# Fitting an antibody Fv to a MafI family immunity protein

The binder covers a mostly helical surface toward the C-terminal end of a MafI family immunity protein from Pseudomonadota. Hydrophobic side chains lie beside glutamates here, and a short loop runs between the helices. Every structure and binding effect described below is computed, with nothing measured.

Target sequence: MSNFDVIESLFSELAIAAGSELSESERAEIQSFIDVGEYGVALETAVDIYAEEKKIPSAEVVTLIEKLALEMSMEPESVLRRFAA

Starting Fv: VH: DVQLQESGPSLVKPSQTLSLTCSVTGDSVSSGWWSWIRKFPGNRLEYMGYVNYDGKTKYNPSLKSRISITRDTSKNQYYLDLNSVTTEDTATYYCANYLLDYWGQGTLVTVSA VL: DIVLTQSPATLSVTPGNSVSLSCRASQSIRFLVHWYQQKSHESPRLLIKYEDSLESGIPSRFRGRGRGTRFRLSINSVETEDFGMYFCQQRVGKSLTFGGGTKLEIK

Here is the predicted structure of the unmutated complex.
């Protein structure tokens, strides 16, 4: 499985795990960046939505965000510190 | 099922280089982020650093001039080299993935004259 | 960097009683605290991630709580297999750090 296939699979899992925590328009915004291959922007957008709305992500959501960061050769802490809570 | 196992010497003399191997099964060293951690006498844990699939490394600043973490993807192994050891480097050494949910069983390394 | 301070250093308990272990962070780590158990002659084992999420196979008598800088691990009705070291851990700061640990021992 290519690195891009893994990233897109993890984003699919993230969409399911986030579920109703994100609105339809918020999920569509994230997906629009995935569709054009802007995976880093997609990940930052997801985290920024949680932070701006002061939402507490589930442990599953946080785990998927960490895995996505690792697949993009990003230290997870560069993303995790953006969460509001 | 990811499994990690440390191997290497149990006794190292002061001023020598401590060299350890982590053998990984159930996952590929070439696709992940891999760590070394040590536990001192007295039960203090210290994160030592990582190497990732891109070959990027990051080391604990307290060790930065003495530590090297490398990998051999053909053997599915990664390595710790700690230079110029002293008795204060006596510890149990663990390999683990970056998220620290998979750990090796640990290997005690004693630094003694 | 972020320092995690655990207290007490040693906690003596009679099996069947409940305990609570403290972990304090020098800066906010929000809910991003993890707890590890290490029994004698074993590797650390992840118990709880992200404050309150139990790992698969961990008994429900273990509970995590806390936000910001103050966190607690509770063990309801301690069993003999629970004795050992407990560490909190964080990955939010620039360096990954562990607390100094709490030794849970039989009274």
């Amino acid at each position: 499985m290519s690195n891009f296939d893994v990233i897109e699979s993890l984003f699919s899992e993230l969409a399911i795990a986030a579920g109703s925590e994100l609105s339809e328009s918020e999920r569509a915004e994230i997906q629009s960046f995935i569709d054009v291959g802007e995976y880093g922007v997609a990940l930052e957008t997801a985290v920024d939505i949680y932070a701006e709305e002061k939402k507490i992500p589930s442990a599953e959501v946080v785990t998927l965000i960490e895995k996505l960061a690792l697949e993009m050769s990003m230290e997870p802490e560069s993303v995790l510190r953006r969460f509001a809570a | 099922d990811v499994q990690l196992q440390e191997s290497g010497p149990s006794l190292v003399k002061p001023s020598q280089t401590l060299s350890l191997t982590c053998s990984v099964t159930g996952d590929s060293v070439s696709s992940g982020w891999w760590s070394w951690i040590r536990k001192f006498p007295g039960n203090r844990l210290e994160y030592m650093g990582y190497v990732n699939y891109d070959g990027k490394t990051k080391y604990n600043p307290s060790l930065k001039s003495r530590i090297s973490i490398t990998r051999d993807t053909s053997k599915n192994q990664y390595y710790l080299d700690l230079n110029s050891v002293t008795t204060e480097d006596t510890a149990t050494y663990y390999c683990a993935n970056y998220l620290l949910d998979y750990w090796g069983q640990g290997t005690l390394v004693t630094v003694s004259a | 960097d972020i320092v995690l301070t655990q207290s007490p250093a040693t906690l003596s308990v009679t099996p069947g009683n409940s305990v609570s272990l403290s972990c304090r962070a020098s800066q906010s780590i929000r809910f991003l605290v993890h707890w590890y158990q290490q029994k004698s002659h074993e590797s650390p084992r992840l118990l709880i991630k992200y404050e309150d999420s139990l790992e698969s196979g961990i008994p429900s008598r273990f509970r995590g709580r806390g936000r910001g800088t103050r966190f607690r691990l509770s063990i309801n009705s301690v069993e003999t297999e629970d004795f050992g070291m407990y560490f909190c851990q964080q990955r939010v700061g620039k360096s990954l750090t562990f607390g100094g640990g709490t030794k849970l021992e039989i009274k």

Numbering is sequential along each chain. Binder residues are labelled heavy or light, and unlabelled residues belong to the target. Each step mutates the best design so far, called the parent, and is compared with it.

## The heavy and light chain footprints

Step 1 combines heavy Y53->S and heavy L99->Y. The tyrosine rests on S73 and hydrogen-bonds to the backbone of E71 and S73, while the leucine lies against E66 and L70. The modelled interface deteriorates, so the parent stays. The serine only grazes L70 and S73, the new tyrosine covers the same residues as the leucine, and heavy W33 and heavy Y50 lose contacts with E75. A disturbed fit along the loop may be responsible, but neither mutation can be singled out.

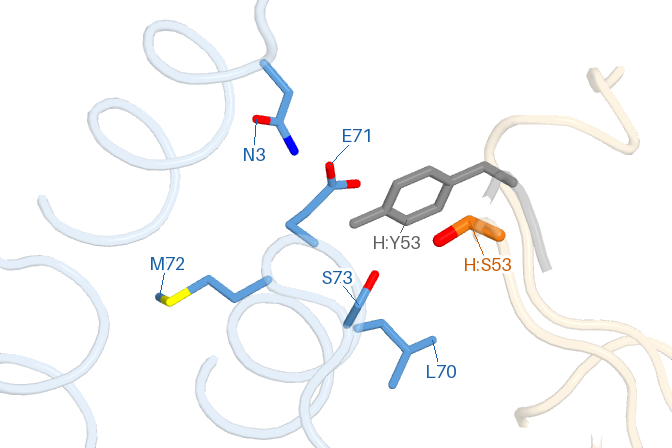
Heavy Y53->S near L70, E71 and S73, with the old side chain in gray, the new one in orange and target residues in blue. Only one of the repeated predictions is pictured each time, with dashes for its possible hydrogen bonds; some don't hold up in repeat predictions, and the text doesn't count them.

Step 2 is light V92->Y, at a CDR-L3 valine that hardly reaches E77 and R81. Computed binding goes up, and this becomes the parent. The tyrosine lies against R81 and adds a hydrogen bond to it involving the backbone. A ring offers a broad face to an arginine, which probably outweighs the accompanying loss of the salt bridge between light R91 and E66.

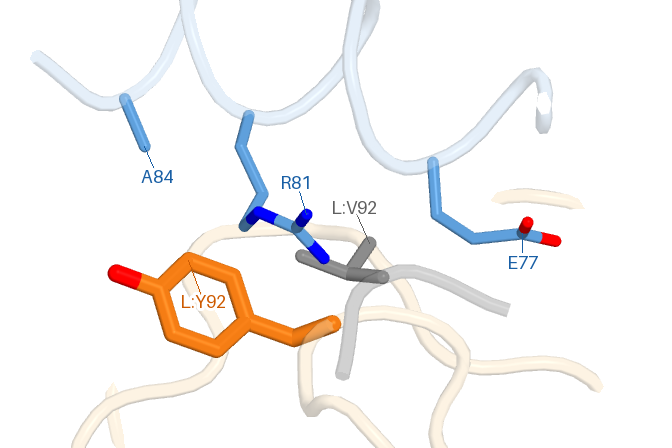
Light V92->Y with target E77, R81 and A84.

Next door, step 3 makes light R91->K. In this parent the arginine leans on E77 and forms a salt bridge with it. The variant underperforms in silico and is dropped. Lysine still touches E77, but the bridge is gone. Charge alone seems insufficient, perhaps because arginine's longer reach and forked tip are needed to meet the carboxylate.

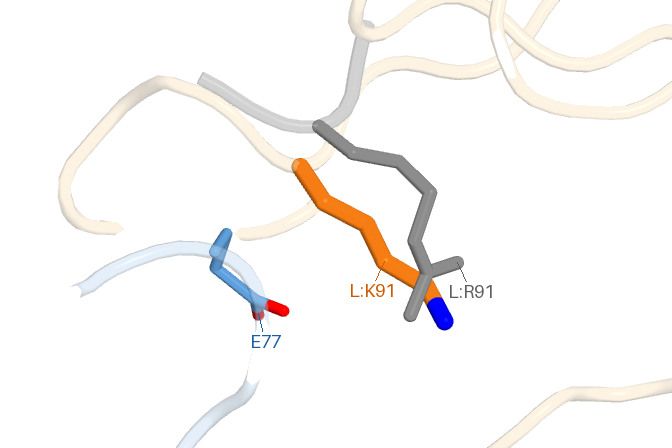
Light R91->K beside target E77.

Step 4 pairs heavy Y53->S with light R30->L. The tyrosine sits on E71 and S73 and bonds to their backbone, and the CDR-L1 arginine now contacts just A84. Together they are predicted to boost binding, and both are carried forward. The leucine nestles against F83 and A84, light F31 gains P57 and V62, and the serine again makes little contact. A nonpolar side chain plausibly suits this hydrophobic patch, although the leucine is never tested alone.

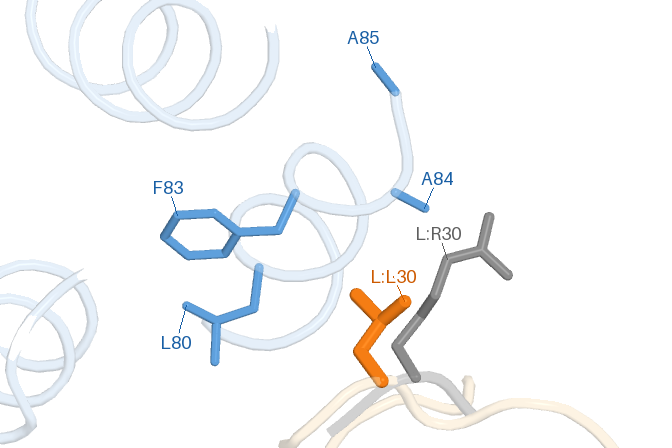
Light R30->L with target L80, F83, A84 and A85.

## Around E75 and E77

In step 5, light K94->T replaces a lysine that only brushes E75 and R81. The variant is far less likely to bind, by the model, and the parent stands. No reliable placement on the target emerges. Such faint contacts do not explain the result, though the lysine might help through its charge or by shaping CDR-L3.

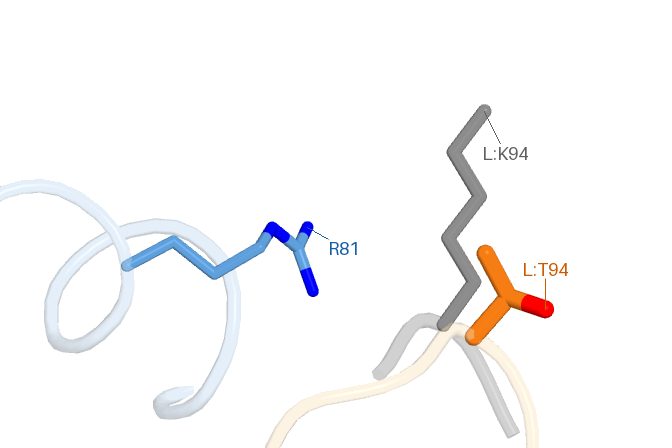
Light K94->T near target R81, with the variant laid onto the parent's pose.

Step 6 brings heavy W33->Y and light R91->Y. The CDR-H1 tryptophan spreads over L70, S73, M74 and E75 and hydrogen-bonds to the L70 backbone. The arginine, in this parent, bridges E66 and E77. Computed binding drops steeply, and the pair is discarded. The model cannot settle on a pose, and either the smaller ring or the missing charge could be the cause.

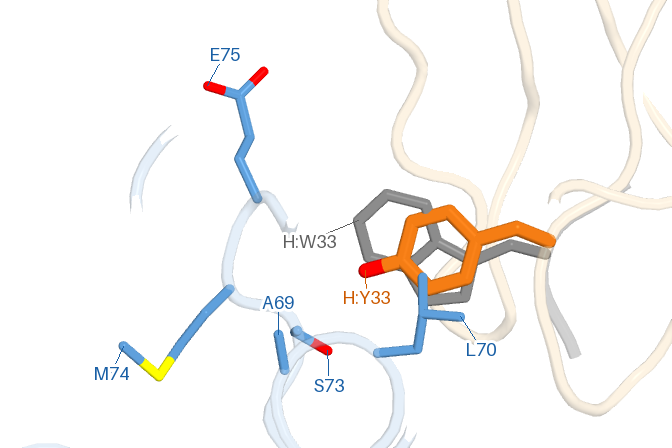
Heavy W33->Y with target L70, S73, M74 and E75.

Heavy Y98->G is step 7. This CDR-H3 tyrosine covers L70, P76 and E77 and donates a hydrogen bond to E77. The modelled interface deteriorates badly, leaving the parent in place. Glycine makes no lasting contact with the target, so the likely cost is an empty space and a lost partner for E77, perhaps with a floppier loop.

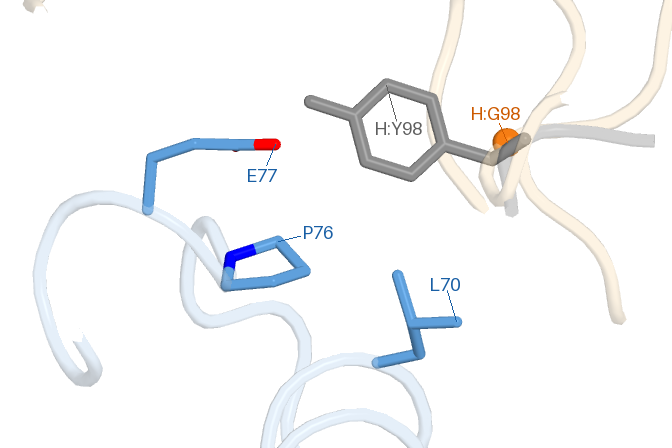
Heavy Y98->G with target L70, P76 and E77.

Step 8 joins heavy Y50->I to light R91->H. The tyrosine rests on E75 and hydrogen-bonds to it, while the arginine pairs with E66 and E77. The combination is predicted to diminish binding greatly and is not kept. Isoleucine has no consistent hold on the target, and histidine touches E77 without a salt bridge. Heavy K58 gains a bridge to E77, which apparently cannot make up for the polar contacts lost at the two sites.

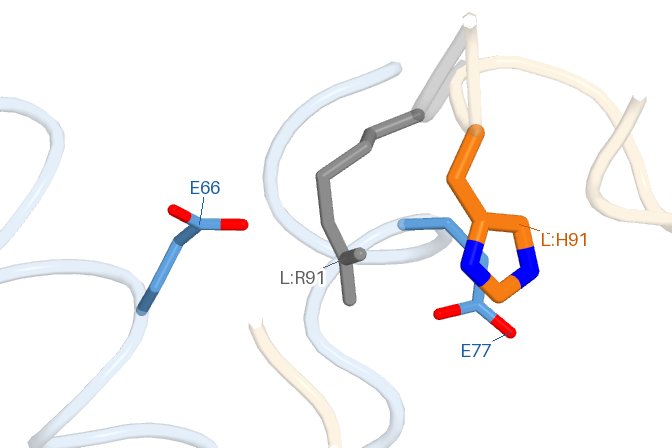
Light R91->H with target E66 and E77.

## The A59 helix and the S73 loop

Step 9, light S53->I, changes a CDR-L2 serine that just skims A59. Computed binding goes down, so the serine stays. Isoleucine does reach A59 and V62, but light Y50 loses A59, light F31 loses P57 and light K49 gives up its hydrogen bond to T63. The added bulk seems to displace neighbors that already fit.

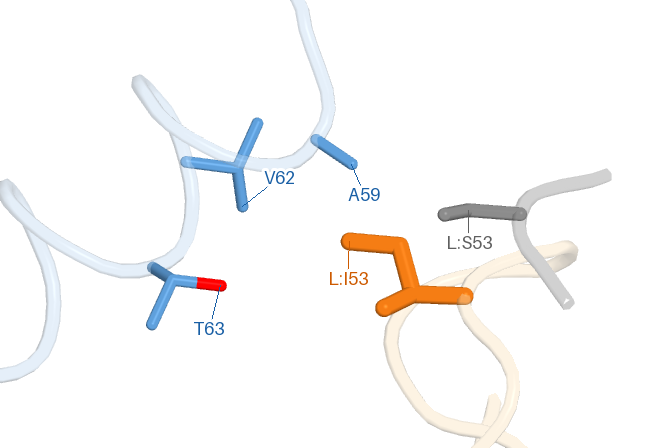
Light S53->I with target A59, V62 and T63.

For step 10, heavy K58->S removes a CDR-H2 lysine that forms a salt bridge with E75. The variant underperforms by a wide margin in silico and is set aside. Its position on the target is uncertain. Serine is short and neutral, so the result suggests that this charge pair helps anchor the heavy chain.

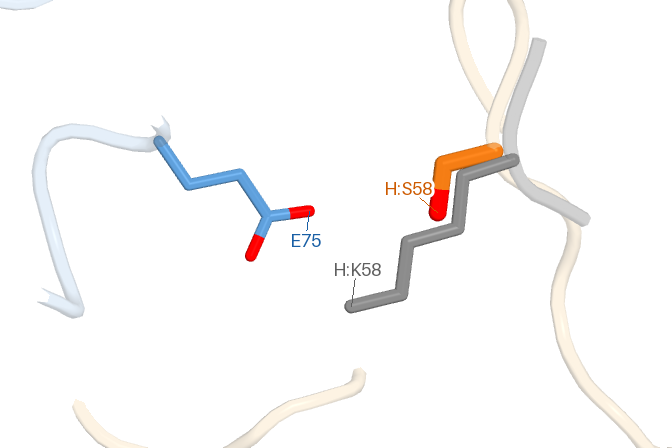
Heavy K58->S near target E75, with the variant superposed on the parent's pose.

Step 11 makes heavy W33->V on its own, at the tryptophan that spans L70 and S73 through E75 and bonds to the L70 backbone. By the model, binding becomes much less likely, and the parent is retained. Valine touches only L70, and heavy Y50 loses its hydrogen bond to E75. The indole probably matters both for its broad surface and for its NH donor, neither of which valine supplies.

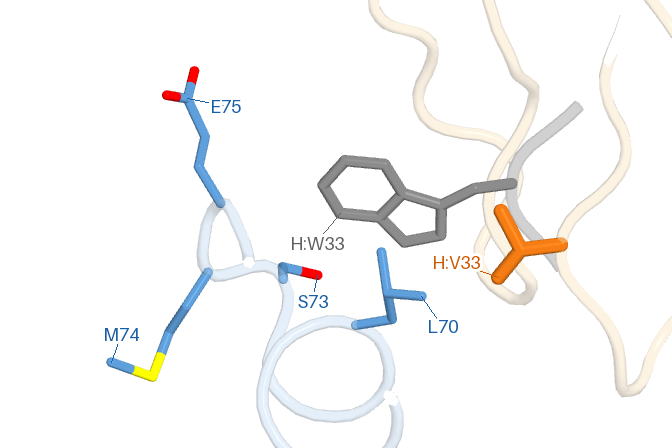
Heavy W33->V with target L70, S73, M74 and E75.

Step 12 is heavy S53->T, where the serine sits at the fringe of L70 and S73. Computed binding is essentially unchanged, and serine remains. Threonine hydrogen-bonds to S73, while light R91 loses its bridge to E66. These may cancel, or this edge position may simply care little which small polar residue it holds.

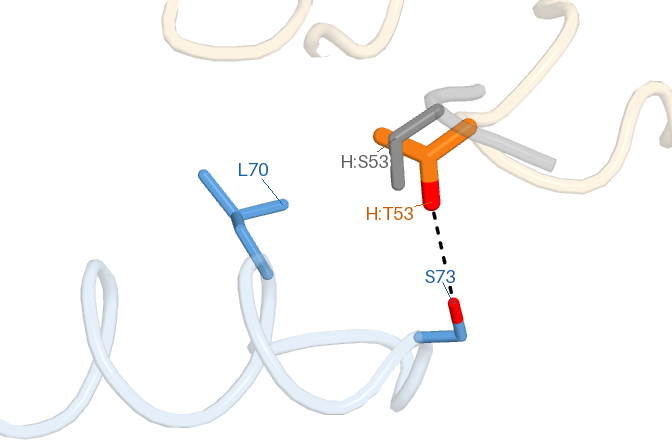
Heavy S53->T beside target L70 and S73.

## The glutamates and their neighbors

Step 13 makes heavy Y98->R, replacing the ring that lies over L70, P76 and E77 and hydrogen-bonds to E77. The modelled interface improves, giving a new parent. Arginine keeps contact with L70 and forms salt bridges with E75 and E77, while heavy Y50 lets go of its hydrogen bond to E75. The likely advantage is that its aliphatic stem serves the leucine while its charged tip serves the acids.

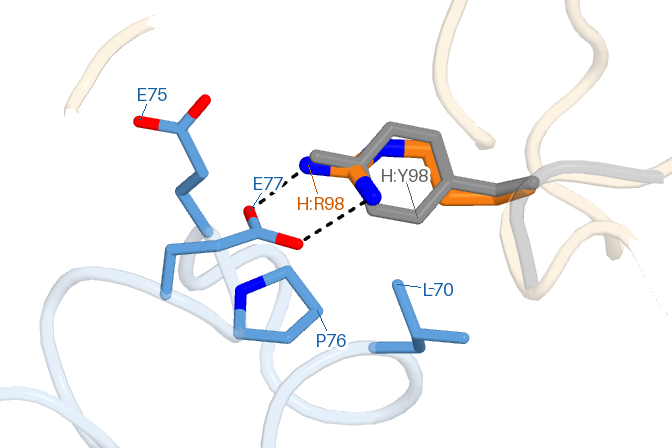
Heavy Y98->R with target L70, E75, P76 and E77.

In step 14, heavy Y50->K alters a tyrosine that now scarcely meets E75. The mutation is predicted to diminish binding sharply and is rejected. No dependable pose is found, and the tyrosine's slight contact does not explain why. Its ring may support the surrounding binder side chains, which would also fit the isoleucine result. Lysine may additionally crowd the charges of heavy K58 and heavy R98.

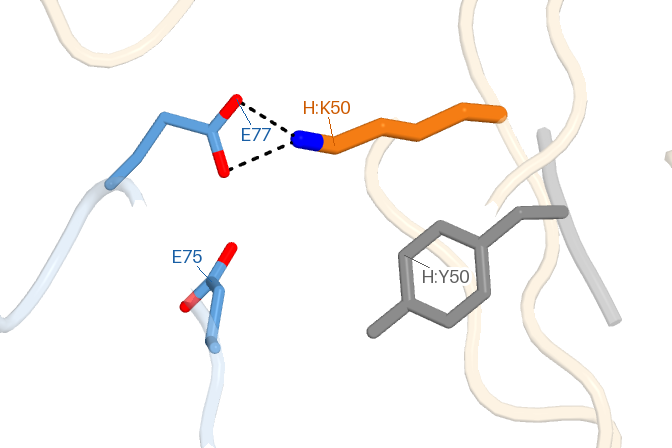
Heavy Y50->K near target E75 and E77.

Step 15 combines light Y50->D and light G93->R. The tyrosine lies along A59, V62, T63 and E66 and hydrogen-bonds to E66, while the glycine has a backbone hydrogen bond with R81. Computed binding falls a long way, so neither is adopted. The model finds no convincing arrangement of the complex. Aspartate near E66 and arginine near R81 could each cause repulsion, but their effects cannot be separated.

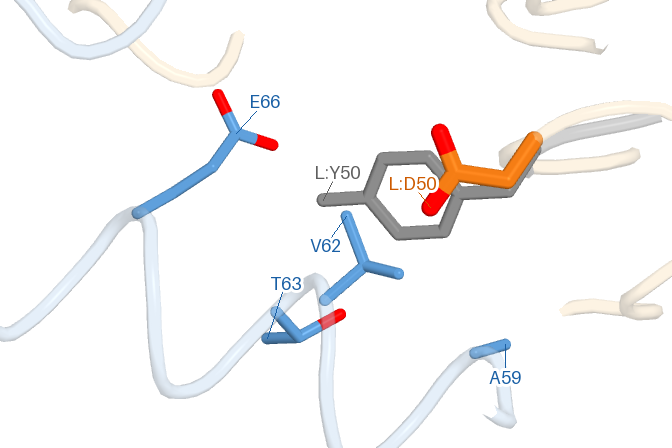
Light Y50->D with target A59, V62, T63 and E66, the variant overlaid on the parent's pose.

Step 16 is heavy R98->W, at the arginine that touches L70 and bridges E75 and E77. The variant heavily underperforms in silico, and arginine is kept. Tryptophan covers E66, L70, P76 and E77 but has no salt bridge or hydrogen bond to them. Taken with glycine and tyrosine, this suggests that the position needs a polar bond to the glutamates more than it needs bulk.

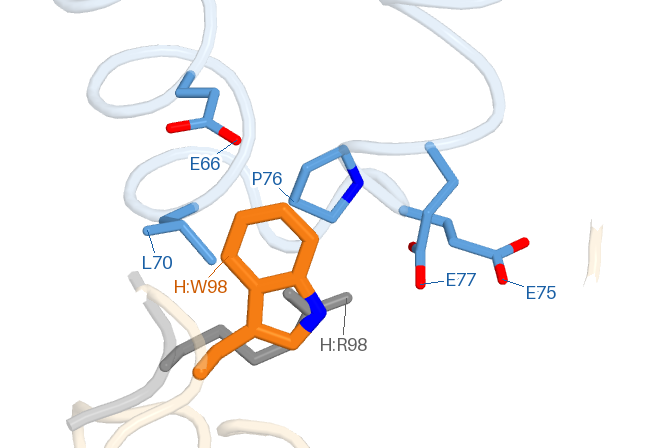
Heavy R98->W with target E66, L70, E75, P76 and E77.

## The whole interface

The best design is the one from step 13, carrying heavy Y53->S, heavy Y98->R, light R30->L and light V92->Y. It far outperforms the starting Fv in silico, and its interface is modelled with confidence.

Final Fv: VH: DVQLQESGPSLVKPSQTLSLTCSVTGDSVSSGWWSWIRKFPGNRLEYMGYVNSDGKTKYNPSLKSRISITRDTSKNQYYLDLNSVTTEDTATYYCANRLLDYWGQGTLVTVSA VL: DIVLTQSPATLSVTPGNSVSLSCRASQSILFLVHWYQQKSHESPRLLIKYEDSLESGIPSRFRGRGRGTRFRLSINSVETEDFGMYFCQQRYGKSLTFGGGTKLEIK

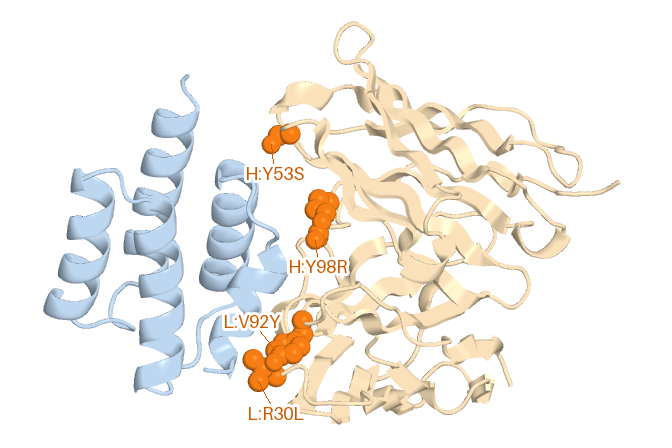
The final complex, with the target in pale blue, the binder in pale orange and side chains that differ from the start as orange spheres.

The predictions favor long, positively charged side chains aimed at the target's glutamates: lysine at heavy 58 for E75, arginine at heavy 98 for E75 and E77, and arginine at light 91 for E66 and E77. They also favor tryptophan at heavy 33 across L70 and the loop, and tyrosine at light 92 against R81. With less direct evidence, they support tyrosine at light 50 along the A59 helix, glycine at light 93, and leucine at light 30 by F83 and A84. Heavy 53 accepts serine or threonine.

The models argue against shortening or neutralizing those basic residues, shrinking heavy W33, and putting a bulky hydrophobe at light 53. They also discourage treating heavy Y50 or light K94 as free positions, however little of the target they touch. An extra charge or a larger contact surface is favored only where it suits the target residues opposite and leaves the neighboring side chains well placed.